# Fitting a helical minibinder to a leucine-rich repeat protein

A surface that mixes charged side chains, exposed aromatic rings and open backbone groups poses a chemical problem. Covering its greasy parts is favorable, but every polar group that loses its water in the process needs a new partner. Here such a site belongs to a leucine-rich repeat-containing domain protein from Strongyloidea, and we approach it with a 74-residue minibinder.

Target sequence: MFQLNIASNRLESLRNDIFAGLSELSTLRVSNNSIETLEPAAFADLALGDVDLSHNRLTEVPLAIGRLFKLKKVDLSHNKIKKLHQFIFNKIAHLHTIDLSHNELPSVSPYVFSDCAYLTTLNLSHNHISQLFHDSLAKCPLLKRIDLSDNRLGSLADALSQASAVRRLDVSRNRLELLQWEELPPRLEHLVADSNVITLLGAAIKSKFVIFAF

Starting binder: MDPKEFKSKEEYVESVIDNFNVSLEVLNEMLQETDKELENGEISEEEYKKKRKETLYKIKLLTDWFIEMMKKVL

The predicted pose of the binder on its target:
Amino acid sequence: MFQLNIASNRLESLRNDIFAGLSELSTLRVSNNSIETLEPAAFADLALGDVDLSHNRLTEVPLAIGRLFKLKKVDLSHNKIKKLHQFIFNKIAHLHTIDLSHNELPSVSPYVFSDCAYLTTLNLSHNHISQLFHDSLAKCPLLKRIDLSDNRLGSLADALSQASAVRRLDVSRNRLELLQWEELPPRLEHLVADSNVITLLGAAIKSKFVIFAF
Amino acid sequence: MDPKEFKSKEEYVESVIDNFNVSLEVLNEMLQETDKELENGEISEEEYKKKRKETLYKIKLLTDWFIEMMKKVL
């Protein structure tokens, strides 16, 4: 069995060894259930590459996910995730796509995305994020797309300035008052920043425009 | 983590401690897996020393973060 689709059911938890014997399973779809808990060994001995846990009731990223070392894509969107443990993705060496949109995250701790060598797409839209930390995405050399739309960001600070591969950034529907080009990824091609409270655009030269912000 | 986003100092402290403990568990498991990789001949001794040093450095980063977060509530 290579794919299991049990989406749109009434599961409330996934206990340890629930998929025992499905060692060839590569794709798991458990979206649109009522899953609140995943026991740490729920995916024991599986080599999953694609997991869809969207539209459930998770309050954190389960340790069971962090142990899926062959995982390439994870969908955790439309849950109730309010915290991300640091290094939670660090054992997932080839993780390519993370969707954490439509959750309840207030911030992203600095080491959540450490050693993300293959990450290309990160969706953090529709959360409550008010703070990003210095260089939290600096070790994501292939990261090309970041969606931070529909959050509570007042500034980008220096969280994204070292994200050298990022080509597409969406920060629409935040609380940005000033857009400073040095805060942006240096090779950015597409910026969506509508529906903020921007009153001043900084110049490529920092000094005069930053000083005269009204 | 910002203490202002929590209902109480106690709730903030509990959240920081939980983050630290779970994060440390992940890093300790990485150390154990690296030991197994060497034992099983999957990596060289040079690769082992490098991976172990990197994980120990991450434990240091986590500890520094924990201290910083606890300072926010005195």

All structures and effects described here come from computation, not from experiment.

In the starting model, binder helix 1 runs along the target loop from Lys83 to Phe87 and reaches target Arg67 and Lys91. Helix 2 also meets this loop, along with target Pro110, Tyr111 and Asp115. Each round makes one mutation in the parent, meaning the best design so far.

## The charged edge and the aromatic patch

Round 1 scores E29D, in helix 1, against the parent, and predicted binding is judged worse. Binder Glu29 forms salt bridges with target Arg67 and Lys91, whereas Asp29 only grazes them. Aspartate keeps the charge but is one methylene shorter, so the likely problem is reach. Glu29 stays.

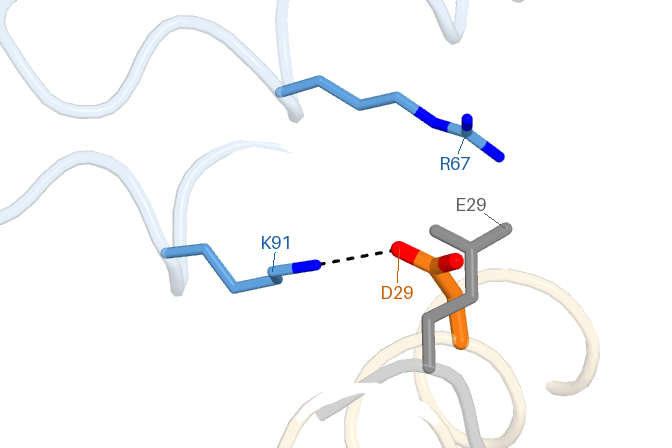
E29D beside target Arg67 and Lys91, with the old side chain in gray, the new one in orange and target residues in blue. Throughout, dashed lines are the polar contacts of just the one model drawn; a bond that most other predictions lack is treated as absent in the text.

After L61F in round 2, modelled binding to the target is reduced. Binder Leu61, in helix 2, rests against target Tyr111, as does the phenylalanine. Elsewhere, binder Asp18 and Asn19 lose contacts with target His85, while Asn19 gains a hydrogen bond to target Gln86. The larger ring may shift how the whole binder sits, and the leucine is kept.

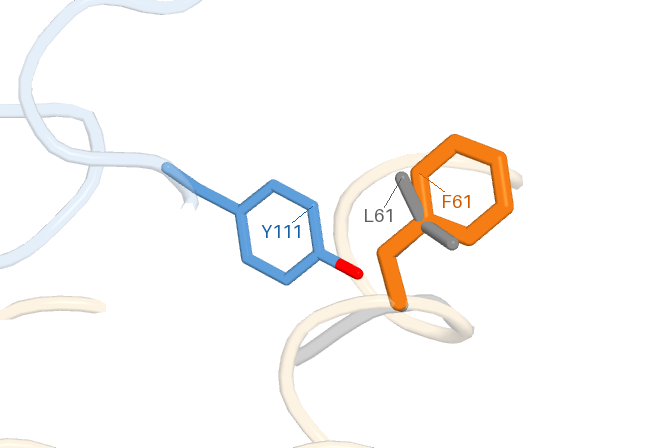
L61F next to target Tyr111.

With L27G in place in round 3, predicted binding falls sharply. Binder Leu27, in helix 1, lies against target Phe87. The glycine variant cannot be placed reliably on the target, so its contacts are unknown. Glycine removes the side chain covering the ring and also tends to destabilize helices, and either could contribute. Leu27 is retained.

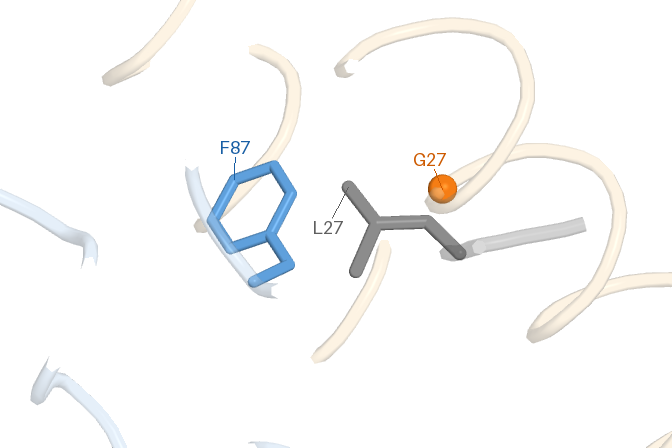
L27G next to target Phe87.

In the E33D variant of round 4, the computed bond with the target is stronger than in the parent. Binder Glu33, in helix 1, forms a salt bridge with target Lys91, and so does Asp33. The contacts do not explain the gain, although a shorter side chain may give up less freedom when it pairs. E33D is carried forward.

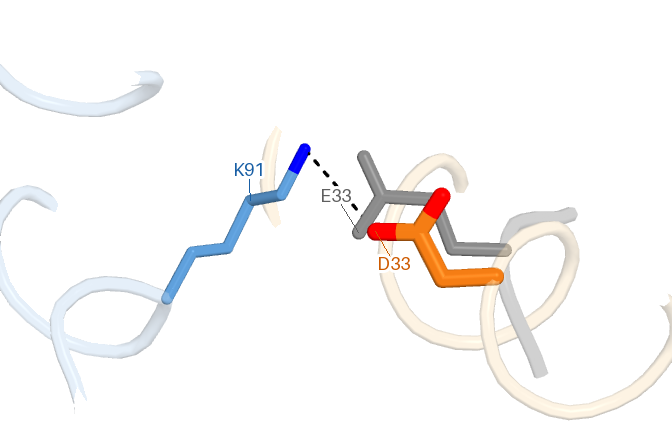
E33D beside target Lys91.

Round 5 compares E25I with the parent, and its predicted binding is better. Binder Glu25, in helix 1, has a salt bridge to target Arg67, while Ile25 only brushes target Leu63 and Arg67. Binder Asn19 also gains a hydrogen bond to the backbone of target Gln86. An exposed salt bridge competes with water and may be worth less than a small improvement in seating. E25I joins the parent.

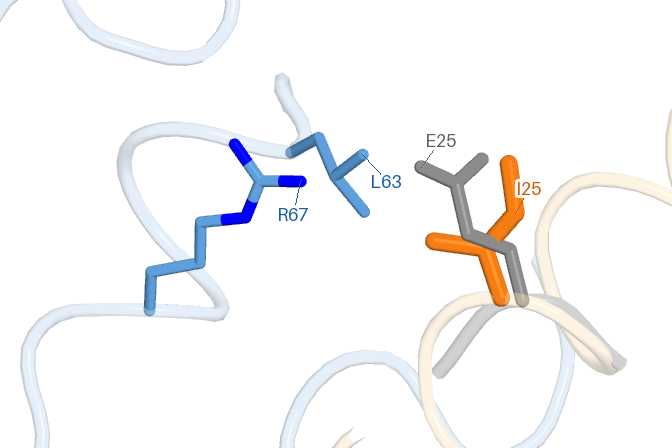
E25I with target Leu63 and Arg67.

## Around target Gln86, Phe87 and Arg67

Binding after L62I, in round 6, is predicted to be essentially unchanged. Binder Leu62, in helix 2, contacts target Phe87. Isoleucine keeps that contact and adds target Gln86, while binder Ser23 stops packing against that glutamine. The two similarly sized hydrophobic residues seem to do much the same job, and the parent keeps Leu62.

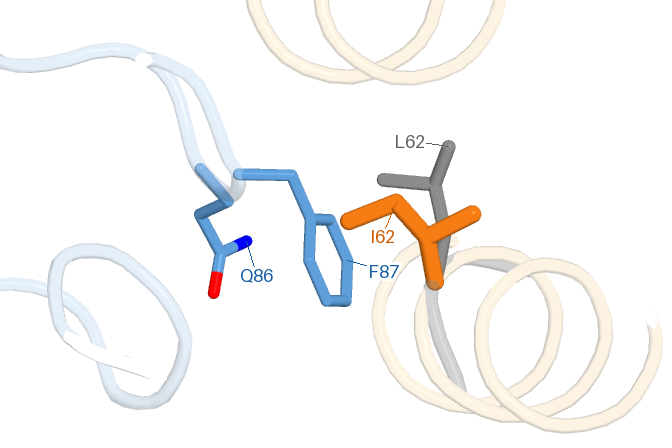
L62I with target Gln86 and Phe87.

With V26E in round 7, expected binding drops steeply. Binder Val26, which began against target Phe87, leans on target Lys91 in this parent. Glu26 instead forms a salt bridge with target Arg67, and binder Lys58 gains a hydrogen bond to target Asn90. These additions probably cannot repay the cost of pulling a carboxylate out of water into a space suited to a small nonpolar group. Val26 stays.

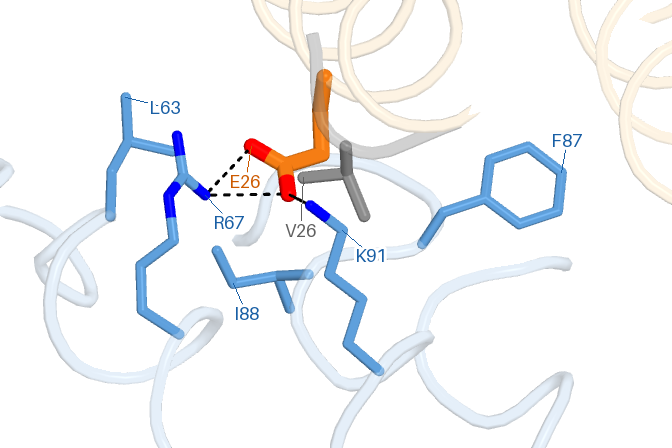
V26E among target Leu63, Arg67, Phe87, Ile88 and Lys91.

In round 8, the S23A variant is modelled to hold the target more tightly than the parent does. Binder Ser23 packs against target Gln86 and hydrogen bonds to its backbone, and Ala23 keeps only the packing. Alanine favors helices and has no hydroxyl to strip of water, which may outweigh the lost bond. S23A is carried forward.

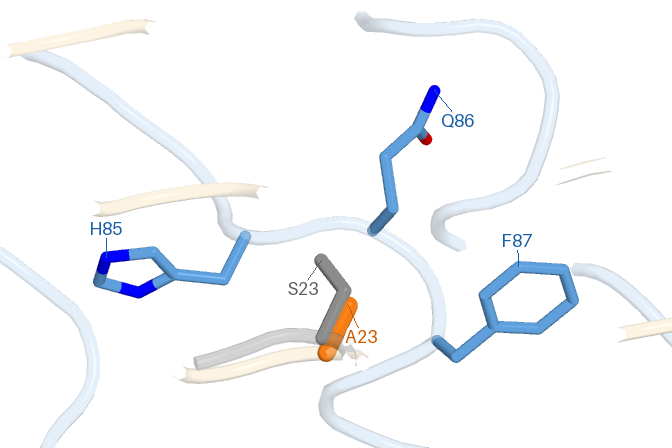
S23A beside target His85, Gln86 and Phe87.

Round 9 weighs I25R against the parent, and computed binding comes out worse. Binder Ile25 has by now settled against target Leu63. Arginine preserves that contact, but binder Glu29 loses its salt bridge to target Arg67, plausibly because the new positive charge disturbs the pair. Isoleucine, now preferred over both an acid and a base, remains.

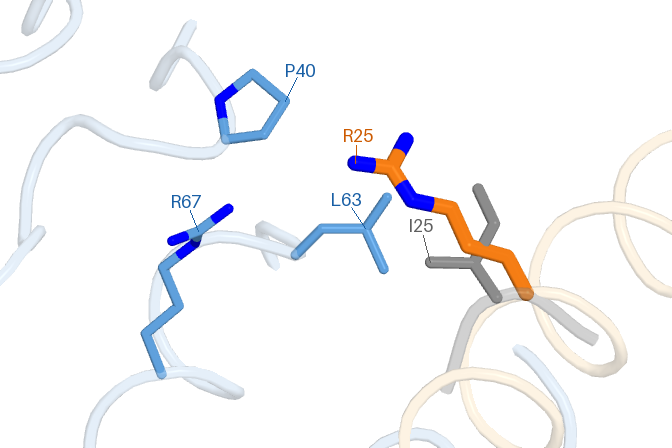
I25R with target Pro40, Leu63 and Arg67.

## The binder's N-terminal side and target His85

After N19Q in round 10, predicted binding is greatly reduced. Binder Asn19, in helix 1, sits against target His85 and hydrogen bonds to the backbone of target Gln86. Gln19 makes only glancing contact with target Leu84, His85 and Ser109. The amide is the same, so the extra methylene probably carries it out of register with the backbone. Asn19 is kept.

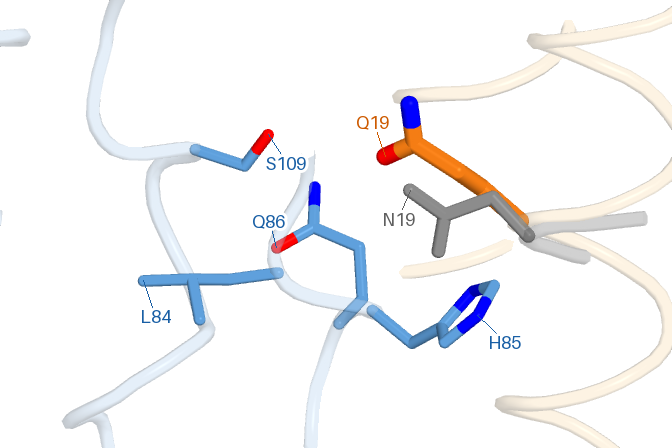
N19Q with target Leu84, His85, Gln86 and Ser109.

With N21D in place in round 11, modelled binding stays about level. Binder position 21 lies in helix 1, but neither asparagine nor aspartate makes lasting contact with the target. The added charge presumably has little to act on, and the mutation is not adopted.

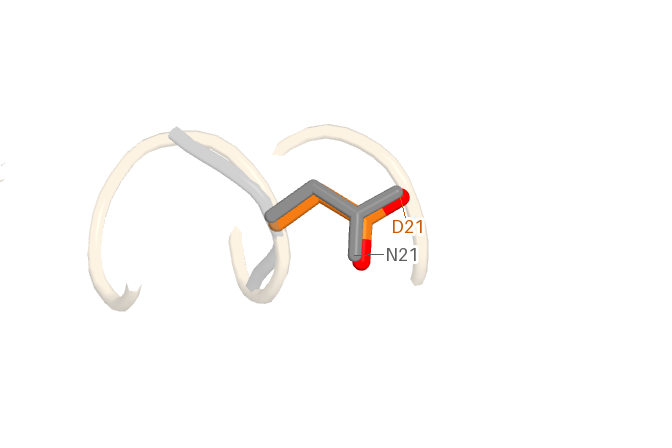
N21D, with no target residue near enough to be drawn.

In the N19L variant of round 12, the predicted bond with the target is far weaker than in the parent. Leucine packs against target Lys83 and His85 but cannot reproduce the asparagine's hydrogen bond to the target Gln86 backbone. Binder Trp65 also loses its packing against Gln86. Similar size seems insufficient when a backbone group is left without its partner, so the parent stands.

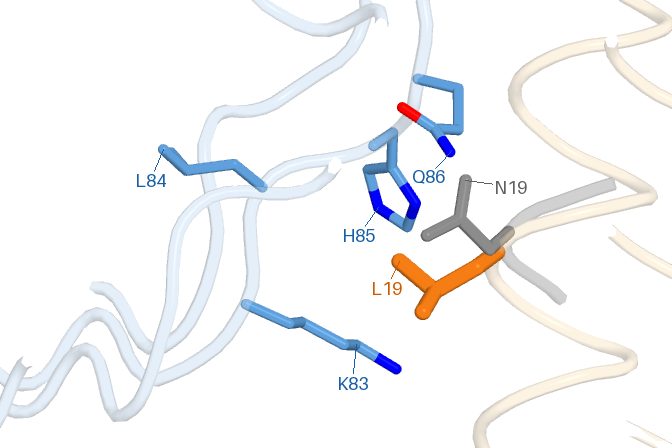
N19L with target Lys83, Leu84, His85 and Gln86.

Round 13 scores N19E against the parent, and computed binding is judged much worse. Binder Glu19 contacts target His85 and Gln86 and hydrogen bonds to target Ser109, while binder Val22 gains contact with target Leu63. Yet the bond to the target Gln86 backbone is missing, as with glutamine and leucine. That shared loss suggests it matters more than the added contacts, and Asn19 stays.

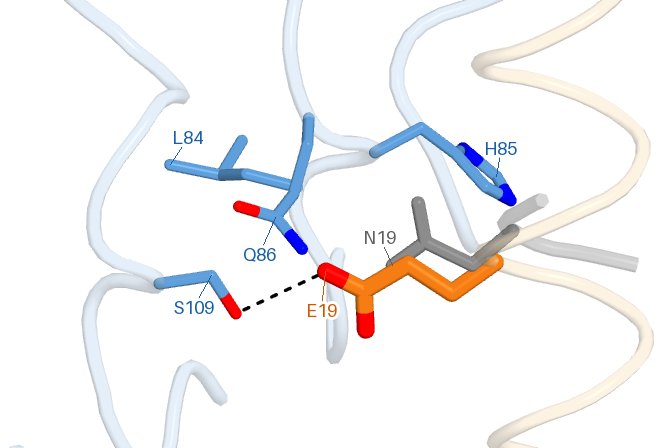
N19E with target Leu84, His85, Gln86 and Ser109.

Expected binding after E5L, in round 14, is about the same. Binder Glu5 sits in a loop and touches target Pro106, whereas Leu5 finds no consistent partner. This peripheral contact appears to contribute little, and the parent is unchanged.

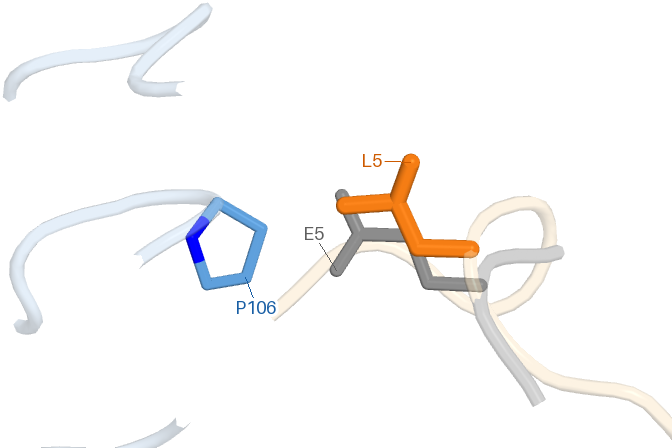
E5L near target Pro106.

## Helix 1 opposite target Asn90

With L27K in round 15, predicted binding falls. Like the leucine, binder Lys27 lies against target Phe87, and it adds a hydrogen bond to target Asn90. Binder Val26 also gains contact with Phe87. Lysine's carbon chain may partly stand in for leucine, consistent with a milder loss than for glycine, but its charge is probably costly to shelter. Leu27 is kept.

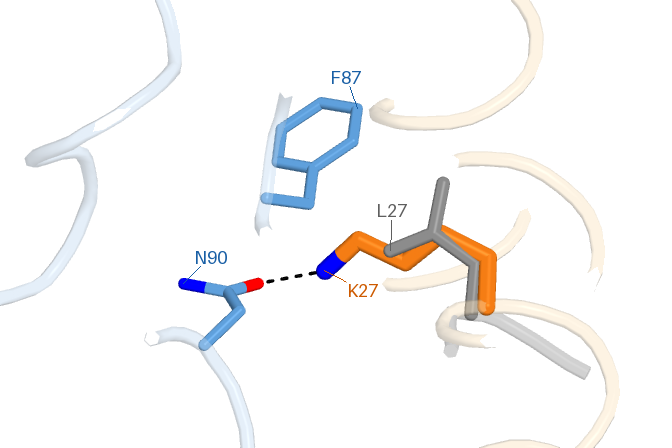
L27K with target Phe87 and Asn90.

In the M30E variant of round 16, the modelled bond with the target is weaker than in the parent. Binder Met30 packs against target Asn90 and Lys91. Glu30 hydrogen bonds to Asn90 but brings its negative charge close to target Asp115. Binder Val26 and Glu29 stop packing against Lys91, although binder Val22 and Val26 pick up target Leu63 and Phe87, respectively. Repulsion and altered packing are plausible causes, and Met30 remains.

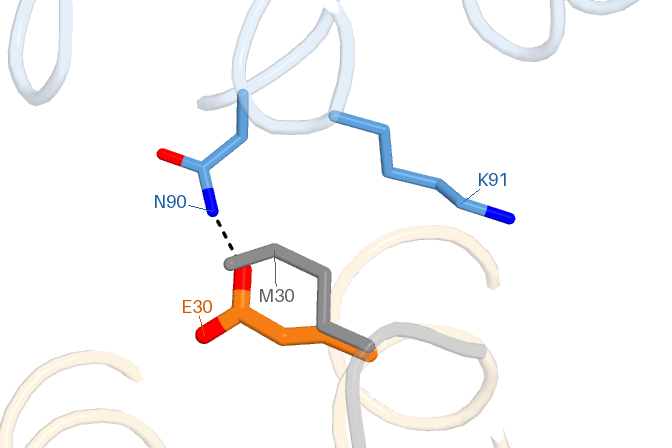
M30E with target Asn90 and Lys91.

## The interface as a whole

The best design is S23A/E25I/E33D, which is predicted to bind far better than the starting binder and has a confidently modelled interface.

Final binder: MDPKEFKSKEEYVESVIDNFNVALIVLNEMLQDTDKELENGEISEEEYKKKRKETLYKIKLLTDWFIEMMKKVL

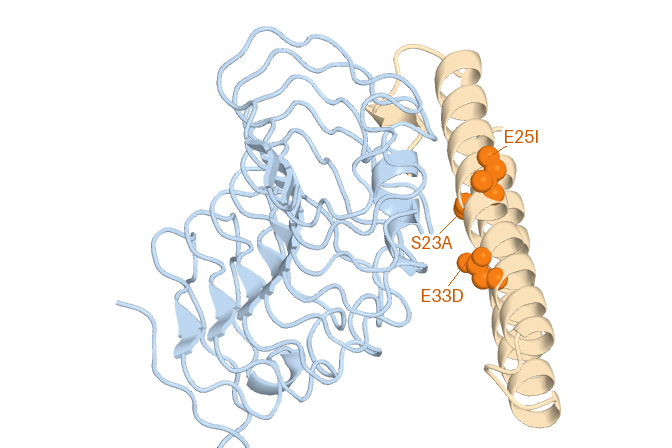
The final complex, with the target in pale blue, the binder in pale orange and the side chains that differ from the start as orange spheres.

The predictions favor a precise polar anchor beside a nonpolar face. The anchor is binder Asn19, whose short amide meets the target Gln86 backbone. The face comprises binder Ala23 against target Gln86, Ile25 against target Leu63, Leu27 against target Phe87, and Val26 and Met30 against target Lys91. In helix 2, leucine is preferred to phenylalanine at binder position 61, while position 62 accepts leucine or isoleucine. Binder Asp18, Val22, Lys58 and Trp65 also contact the target, but their preferences are untested.

At the charged edge, the models favor acids of the appropriate length: glutamate at binder position 29 to reach target Arg67 and Lys91, and aspartate at position 33 to pair with Lys91. They disfavor replacing Asn19, stripping position 27 to glycine, and the charged residues tried at positions 25, 26, 27 and 30, even where these offer a salt bridge or a hydrogen bond.